An exposed β-strand poses a particular chemical problem: its backbone needs hydrogen-bond partners in precise alignment, while the surrounding side chains need partners of their own. On this target, dynein light chain from Fonticula alba, those side chains range from greasy aromatics to positively charged lysines and arginines.

Target sequence: MSYTSQQPPTVHVKNADMSDEFRAAACEVAIEAITSFKLEREIAAHIKKTFDQRYGKTWHCIVGKSFGSYVSHDSRHFIFMQIDRQNILLFKSG

Starting 80-residue minibinder: MIEIVEGYVIFAEEDELDGEKSYYLIVRTPKGEEWHFVSPAPELKPGDRIRGTIFIIIADPNDPDDADQDVIIEKLPPNQ

Computed backbone of the complex, before any changes:
Amino acid sequence: MSYTSQQPPTVHVKNADMSDEFRAAACEVAIEAITSFKLEREIAAHIKKTFDQRYGKTWHCIVGKSFGSYVSHDSRHFIFMQIDRQNILLFKSG
Amino acid sequence: MIEIVEGYVIFAEEDELDGEKSYYLIVRTPKGEEWHFVSPAPELKPGDRIRGTIFIIIADPNDPDDADQDVIIEKLPPNQ
């Protein structure tokens, strides 16, 4: 059995209500955050701040292995993804 | 700190994380709130009633910004 060459972390999108372009941006920014920061809340803050700057307020992001969060999101502005050992919830509300 | 959420599962996906089973759940409360959980849980499907208990855990008392959650999901009887 042969292996593919080394690749960036794989993003598994578990649930999404988002355009393909937003989804691609979310995955890109999430990978950047996970490779740049160690603490889960730093990863979440980076993703939120990047999306707020690029696409307008207000985005919410939670990162962790186990969590629960109240979610009330704008249509077409929600994604739940898993990268490596982290679950990432990102959505816009308001 | 402890947050308790009771409602019905409207979406459930079983998965594995770090070699352990985990579930991604969307739970709707009677008020119409949608709560999203990722946690180990008993076998669940849409329509099941659950109680989610969220614990806020201070991981390092010398770093007040370093806190985690832990979550316990319990399946409730159908009439509650």
């Amino acid at each position: 059995m042969s292996y593919t060459s080394q690749q960036p972390p794989t993003v598994h999108v578990k649930n999404a209500d988002m355009s393909d372009e937003f989804r691609a941006a979310a995955c890109e920014v999430a990978i950047e955050a996970i490779t740049s920061f160690k603490l889960e809340r730093e990863i979440a803050a980076h993703i939120k701040k990047t999306f707020d700057q690029r696409y307008g307020k207000t985005w919410h992001c939670i990162v962790g292995k186990s969590f629960g969060s109240y979610v009330s999101h704008d249509s077409r502005h929600f994604i739940f993804m898993q990268i490596d050992r982290q679950n990432i919830l990102l959505f816009k509300s308001g | 700190m402890i947050e308790i959420v009771e409602g019905y599962v409207i979406f459930a996906e079983e998965d594995e994380l770090d070699g352990e089973k985990s579930y991604y759940l969307i739970v709707r409360t009677p008020k119409g709130e949608e709560w999203h959980f990722v946690s180990p849980a008993p076998e669940l499907k849409p329509g099941d009633r659950i109680r989610g208990t969220i614990f806020i855990i201070i991981a390092d008392p010398n770093d007040p910004d370093d806190a985690d959650q832990d979550v316990i999901i319990e399946k409730l009887p159908p009439n509650q």

All structures and binding effects here are predictions from assessing modelled interfaces, not measurements. Each candidate is made from, and compared with, the incumbent, the best design so far.

Binder E34, in strand 3, shares a backbone hydrogen bond with target V71. What does E34P do to affinity?

Prediction: It lowers it. The proline only grazes target S69, Y70 and V71, and the hydrogen bond is absent. Its ring may disturb the local strand alignment in this design.

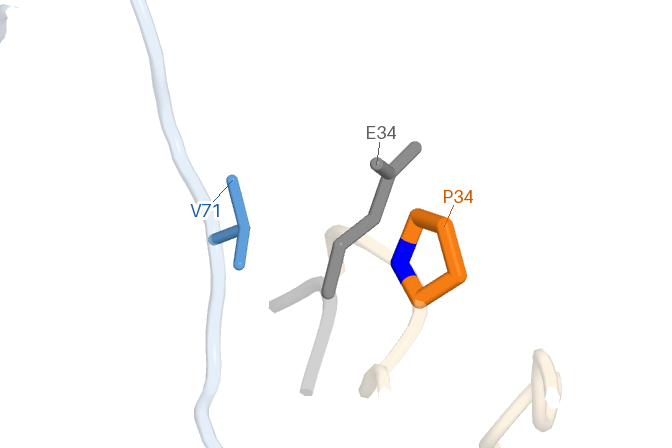
E34P beside target V71, with the old side chain gray, the new one orange and target residues blue. These views use one predicted model apiece and draw its polar contacts as dashes; the text counts only contacts that most of the models share.

Binder V38, also in strand 3, pairs its backbone with target F67 and packs against S66, F67, F80 and N87. Is the V38K variant a stronger binder or a weaker one?

Prediction: A weaker one. No reliable bound arrangement emerges. A long, charged side chain probably suits this partly aromatic patch poorly.

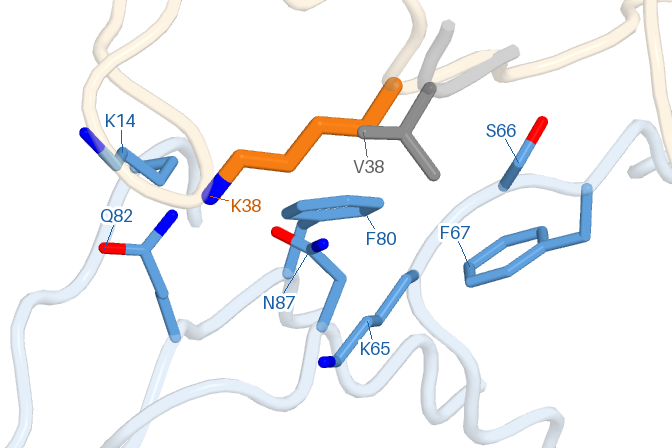
V38K, laid onto the earlier pose, near target F67, F80 and N87.

Binder E16, in strand 1, has no consistent contact with the target. Does E16D make the design bind better?

Prediction: No, binding stays about the same. Aspartate makes no lasting contact either, though binder L17 now reaches target Q82. Shortening a side chain outside the interface seems to matter little.

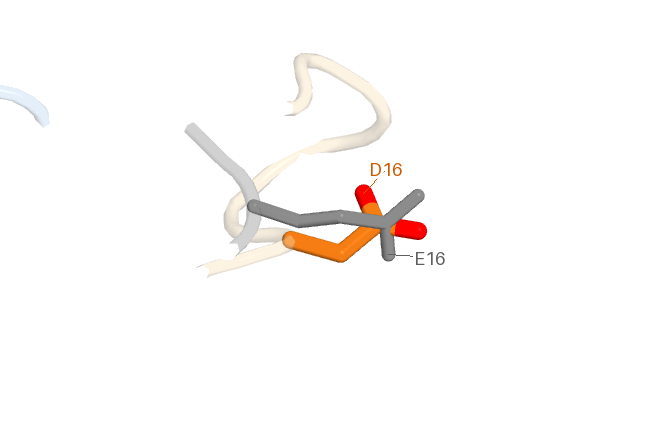
E16D, with no target residue close enough to draw.

Binder H36 pairs its backbone with target S69 and rests on V71 and F78. Binder S39 grazes target S66, and binder D65 grazes target R41. True or false: combining H36Q, S39Y and D65E costs some binding.

Prediction: True, binding drops. Q36 keeps the backbone bond but packs on target F80 instead, Y39 skims K65 and S66, and E65 has no stable contact. Binder L17 gains target D84, while binder E34 loses its bond to target V71. Weaker pairing and packing along strand 3 may be responsible, but no single substitution can be blamed.

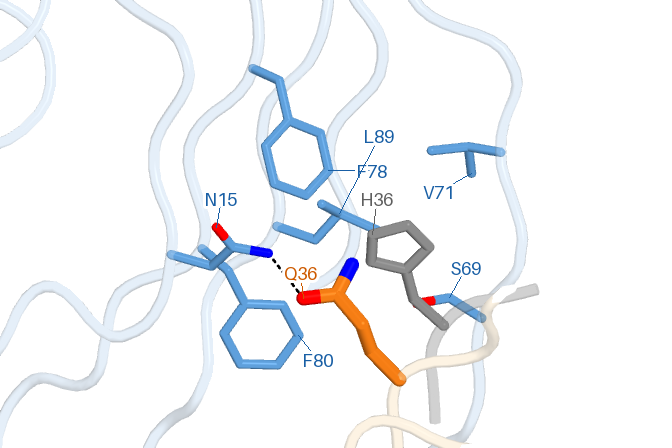
H36Q near target S69, V71, F78 and F80.

Binder V38 meets target F67 through both backbone and side chain. How does V38P affect recognition of the target?

Prediction: Recognition suffers badly, and the model cannot place the binder with confidence. Proline has no amide hydrogen to donate and restricts the backbone, which likely disrupts strand pairing here.

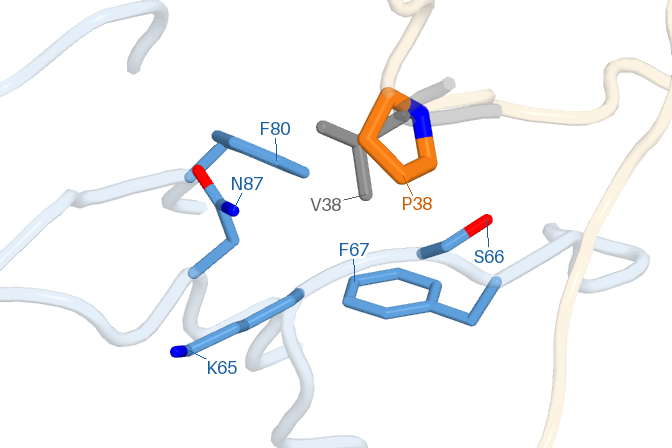
V38P, laid onto the earlier pose, near target S66, F67 and F80.

Binder A59 sits in a loop without a steady partner on the target. What does A59Y do to affinity?

Prediction: It raises it, and this candidate becomes the incumbent. Tyrosine packs against R41 on a target helix. An aromatic ring can lie against arginine's flat, charged end, plausibly supplying a contact that alanine is too short to make.

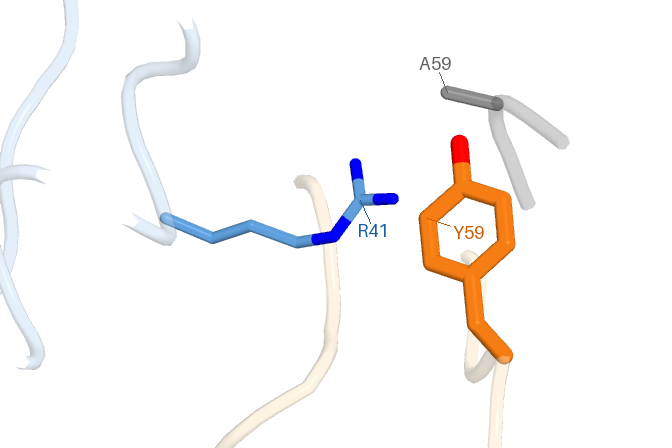
A59Y beside target R41, with the old binder laid onto the new pose.

Binder L17, in strand 1, lies against target K65 and R85. Is the L17M variant a stronger binder or a weaker one?

Prediction: Neither; it binds equivalently. Methionine touches the same residues, suggesting that either nonpolar side chain can cover their hydrocarbon stems.

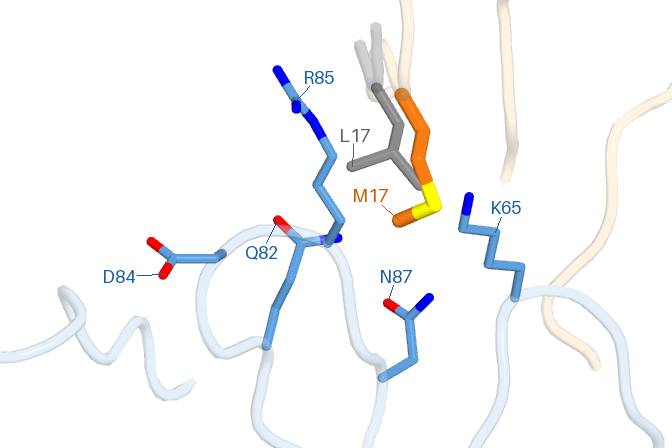
L17M near target K65 and R85.

Binder F37 packs on target G68, binder V38 engages F67, F80 and N87, and binder S39 brushes K65 and S66. Do F37P, V38A and S39I together improve binding?

Prediction: No, it binds far worse, with no dependable pose. A proline within the pairing strand and a smaller side chain next to it could both hurt, but the effects cannot be separated.

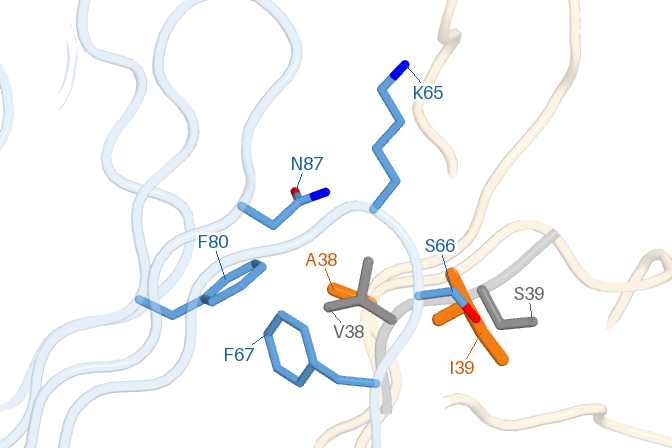
V38A and S39I, laid onto the earlier pose, near target S66, F67 and F80.

Binder Y24, in strand 2, packs against target K14, N15 and F80 and hydrogen-bonds to N15. True or false: Y24R costs some binding.

Prediction: True, some is lost. Arginine retains only the F80 contact. Binder L17 gains target Q82 and binder V71 gains packing on target S66, but binder E34 loses its backbone bond. Arginine probably cannot replace the ring and hydroxyl, and it brings positive charge near target K14.

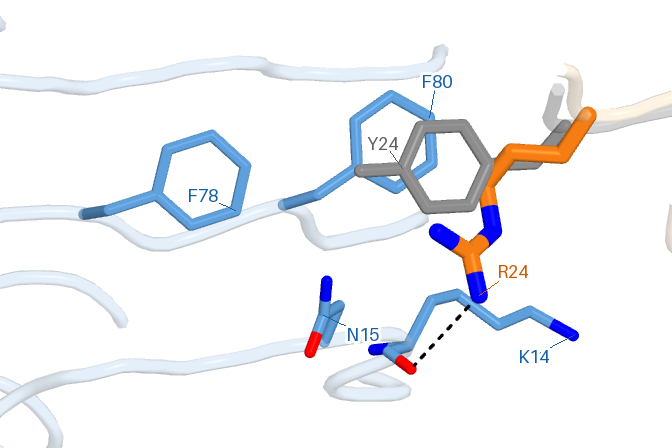
Y24R near target K14, N15 and F80.

Binder D15 forms a salt bridge with target K14 and a hydrogen bond with Q82. Binder I54 packs on target G68, and binder A67 grazes target R41. How do D15K, I54A and A67G together affect recognition?

Prediction: Recognition suffers severely, and no convincing complex forms in the model. Lysine facing lysine, reduced packing and a more flexible backbone are all possible causes.

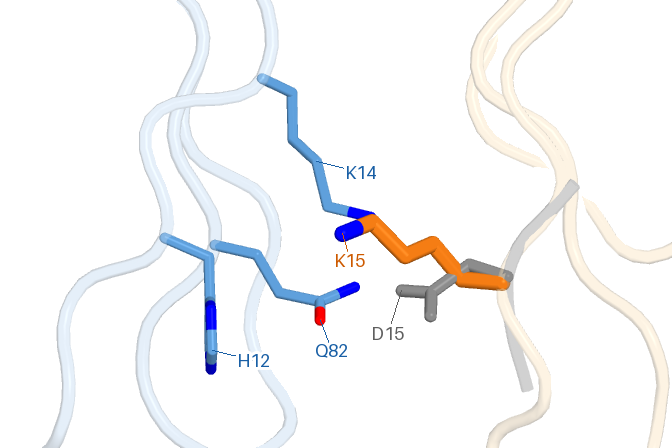
D15K, laid onto the earlier pose, near target H12, K14 and Q82.

Binder E13, in strand 1, also forms a salt bridge with target K14. What does E13A do to affinity?

Prediction: It leaves it essentially unchanged. The bridge disappears, as does binder W35's contact with target G68. The ion pair may be worth little because water competes for it and binder D15 also serves that lysine.

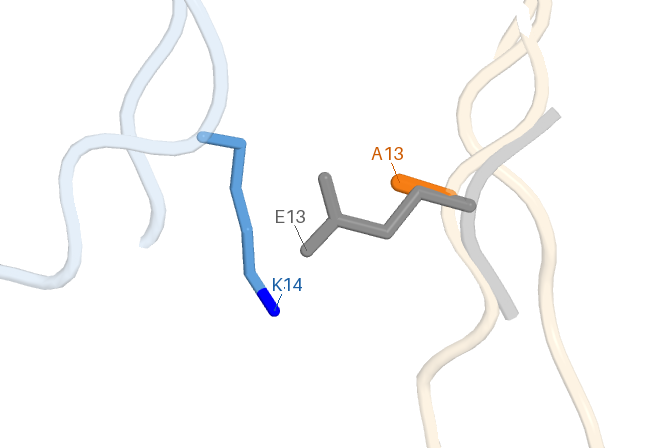
E13A beside target K14.

Binder E33, in strand 3, leans on target Y70. Is the E33D variant a stronger binder or a weaker one?

Prediction: Neither; the two are comparable. Aspartate still reaches Y70, so the extra length of glutamate appears unnecessary.

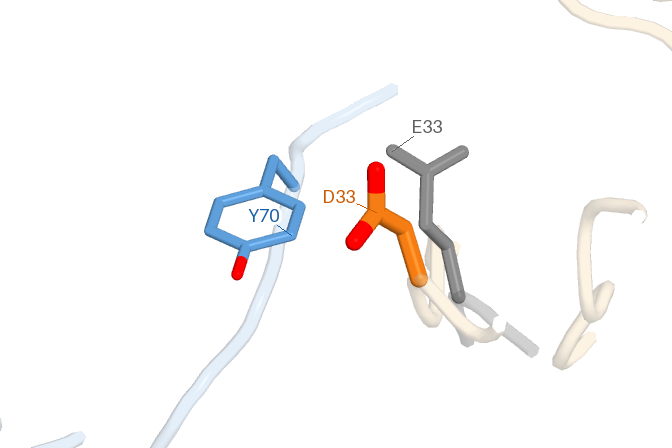
E33D beside target Y70.

Binder S22 and D60 have no regular target contacts, while binder V38 sits against target F67, F80 and N87. Do S22T, V38F and D60N together improve binding?

Prediction: No, it binds worse. F38 keeps the same packing partners and backbone bond, and T22 and N60 stay clear of the target. Crowding by the larger ring is conceivable, but the contacts do not explain the decline.

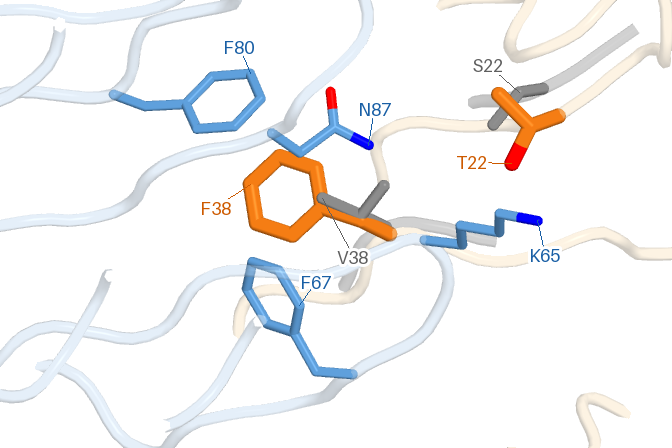
V38F and S22T, with target K65, F67, F80 and N87.

Binder Y24 spans target K14, N15 and F80. True or false: Y24V costs some binding.

Prediction: True, binding weakens. Valine, like arginine, keeps only F80. As both a charged and a nonpolar replacement fall short, tyrosine's reach to K14 and its hydrogen bond to N15 probably matter.

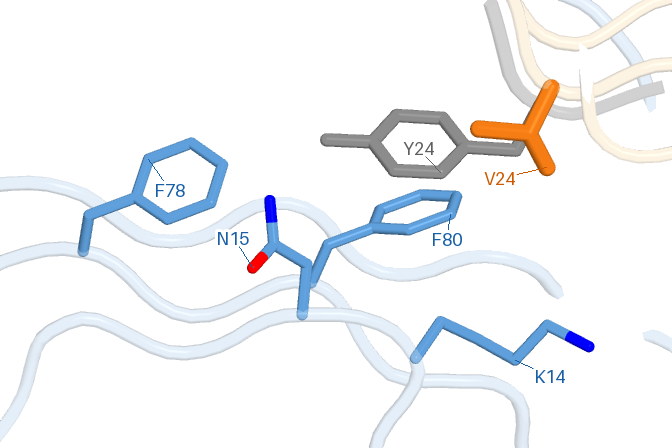
Y24V near target K14, N15 and F80.

Binder Q69, in strand 5, packs on target F67 and hydrogen-bonds to the backbone of G68. How does Q69T affect recognition?

Prediction: Recognition improves, and the new incumbent carries A59Y and Q69T. Threonine only lightly touches target I62, S66 and F67. Binder D15 also loses its bond to target Q82, and binder W35 its contact with target G68. These contacts do not account for the gain, though threonine's preference for β-strands might contribute.

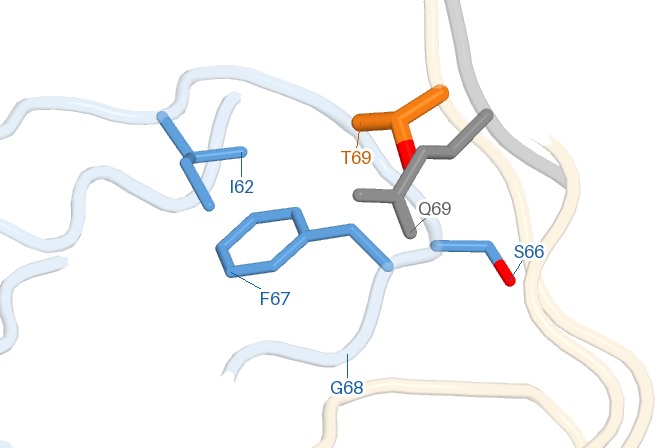
Q69T near target I62, S66, F67 and G68.

Binder L17 covers target K65 and R85, binder E34 pairs with target V71, and binder W35 lies on S69 and Y70. What do L17Y, E34H and W35E together do to affinity?

Prediction: They lower it sharply. Y17 keeps only R85, and H34 loses steady contact. E35 still packs on target S69 and Y70 and adds hydrogen bonds to both. Elsewhere, binder E13 and D65 gain polar contacts with target K14 and H60, while binder D18 loses target K65 and binder E33 loses Y70. The new polar contacts apparently cannot offset the lost pairing and tryptophan surface, although no substitution is isolated.

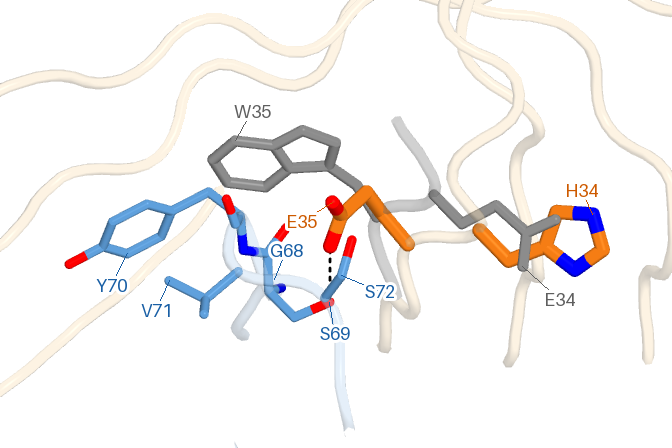
W35E and E34H near target S69, Y70 and V71.

In the present incumbent, binder E34 still shares its backbone bond with target V71. Is the E34P variant of this design a stronger binder or a weaker one?

Prediction: Neither; it binds about equally. This time proline packs on target Y70 and keeps the bond, presumably through its carbonyl oxygen. The contrast with the starting design suggests that proline is tolerated here when the strand pairing survives.

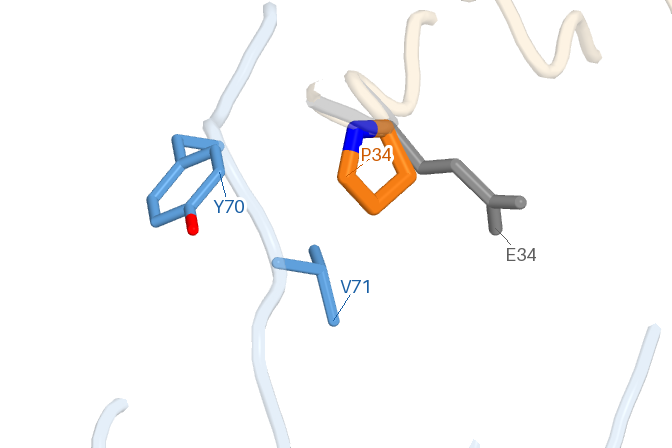
E34P beside target Y70 and V71.

Binder Y59 rests against target R41. Does Y59L make the design bind better?

Prediction: No, it binds much worse. Leucine still touches R41, but binder D68 loses its salt bridge to that arginine. Binder Y24 also loses target K14, while binder D15 regains Q82. With both alanine and leucine trailing tyrosine, the aromatic ring seems to offer more than bulk.

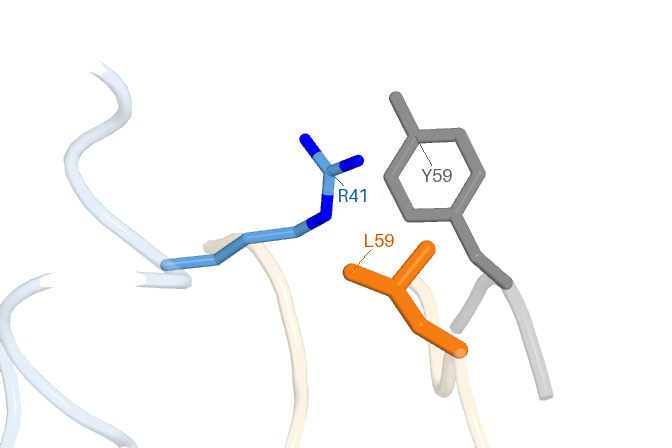
Y59L beside target R41.

Binder D15 forms a salt bridge with target K14, binder E34 pairs with target V71, and binder A67 grazes target R41. True or false: combining D15S, E34P and A67F costs some binding.

Prediction: False; it gains a great deal and becomes the incumbent. S15 hydrogen-bonds to K14, P34 packs on Y70 while keeping the backbone bond, and F67 of the binder only brushes R41. E34P alone makes little difference to the same parent, which points to the other substitutions or the combination. The contacts leave the size of the gain unexplained.

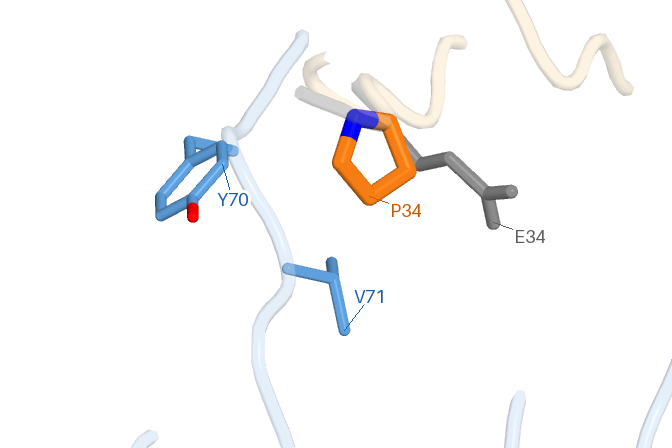
E34P with target Y70 and V71.

This last candidate is the best overall. It carries D15S, E34P, A59Y, A67F and Q69T, has a confidently modelled interface, and is predicted to bind far better than the starting design.

Final sequence: MIEIVEGYVIFAEESELDGEKSYYLIVRTPKGEPWHFVSPAPELKPGDRIRGTIFIIIYDPNDPDDFDTDVIIEKLPPNQ

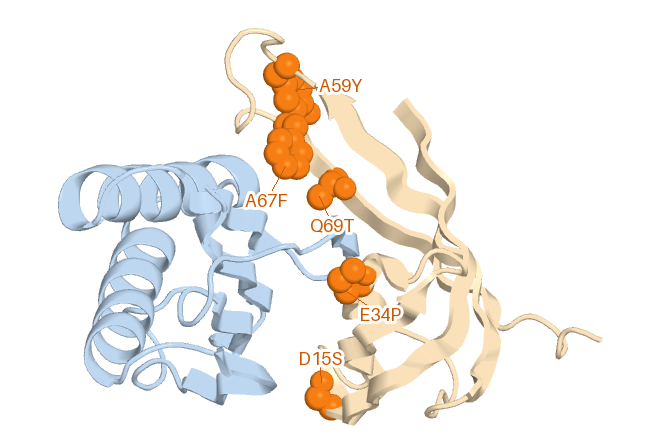
The final complex, with the target pale blue, the binder pale orange and side chains that differ from the start as orange spheres.

What does this target want from a binder?

The predictions favor an intact paired strand, with binder positions 34, 36 and 38 hydrogen-bonding to the backbones of target V71, S69 and F67. Compact, nonpolar valine fares best at 38, against target F67 and F80. Binder W35, H36 and F37 line this strand with rings, although they are varied only in combinations.

On the flanks, the predictions favor tyrosine at binder 24 for target K14, N15 and F80, and tyrosine at 59 for target R41, with binder D66 and D68 supplying salt bridges to that arginine. Leucine or methionine suits binder 17, beside target K65 and R85, and threonine is preferred to glutamine at 69. Target K14 does not appear to need a salt bridge, since the best design meets it with serine at 15.

They argue against lysine or proline at binder 38, against replacing either tyrosine with the nonaromatic residues tried, and against changes that break the strand pairing. Proline at 34 is acceptable only in the models where its backbone bond persists.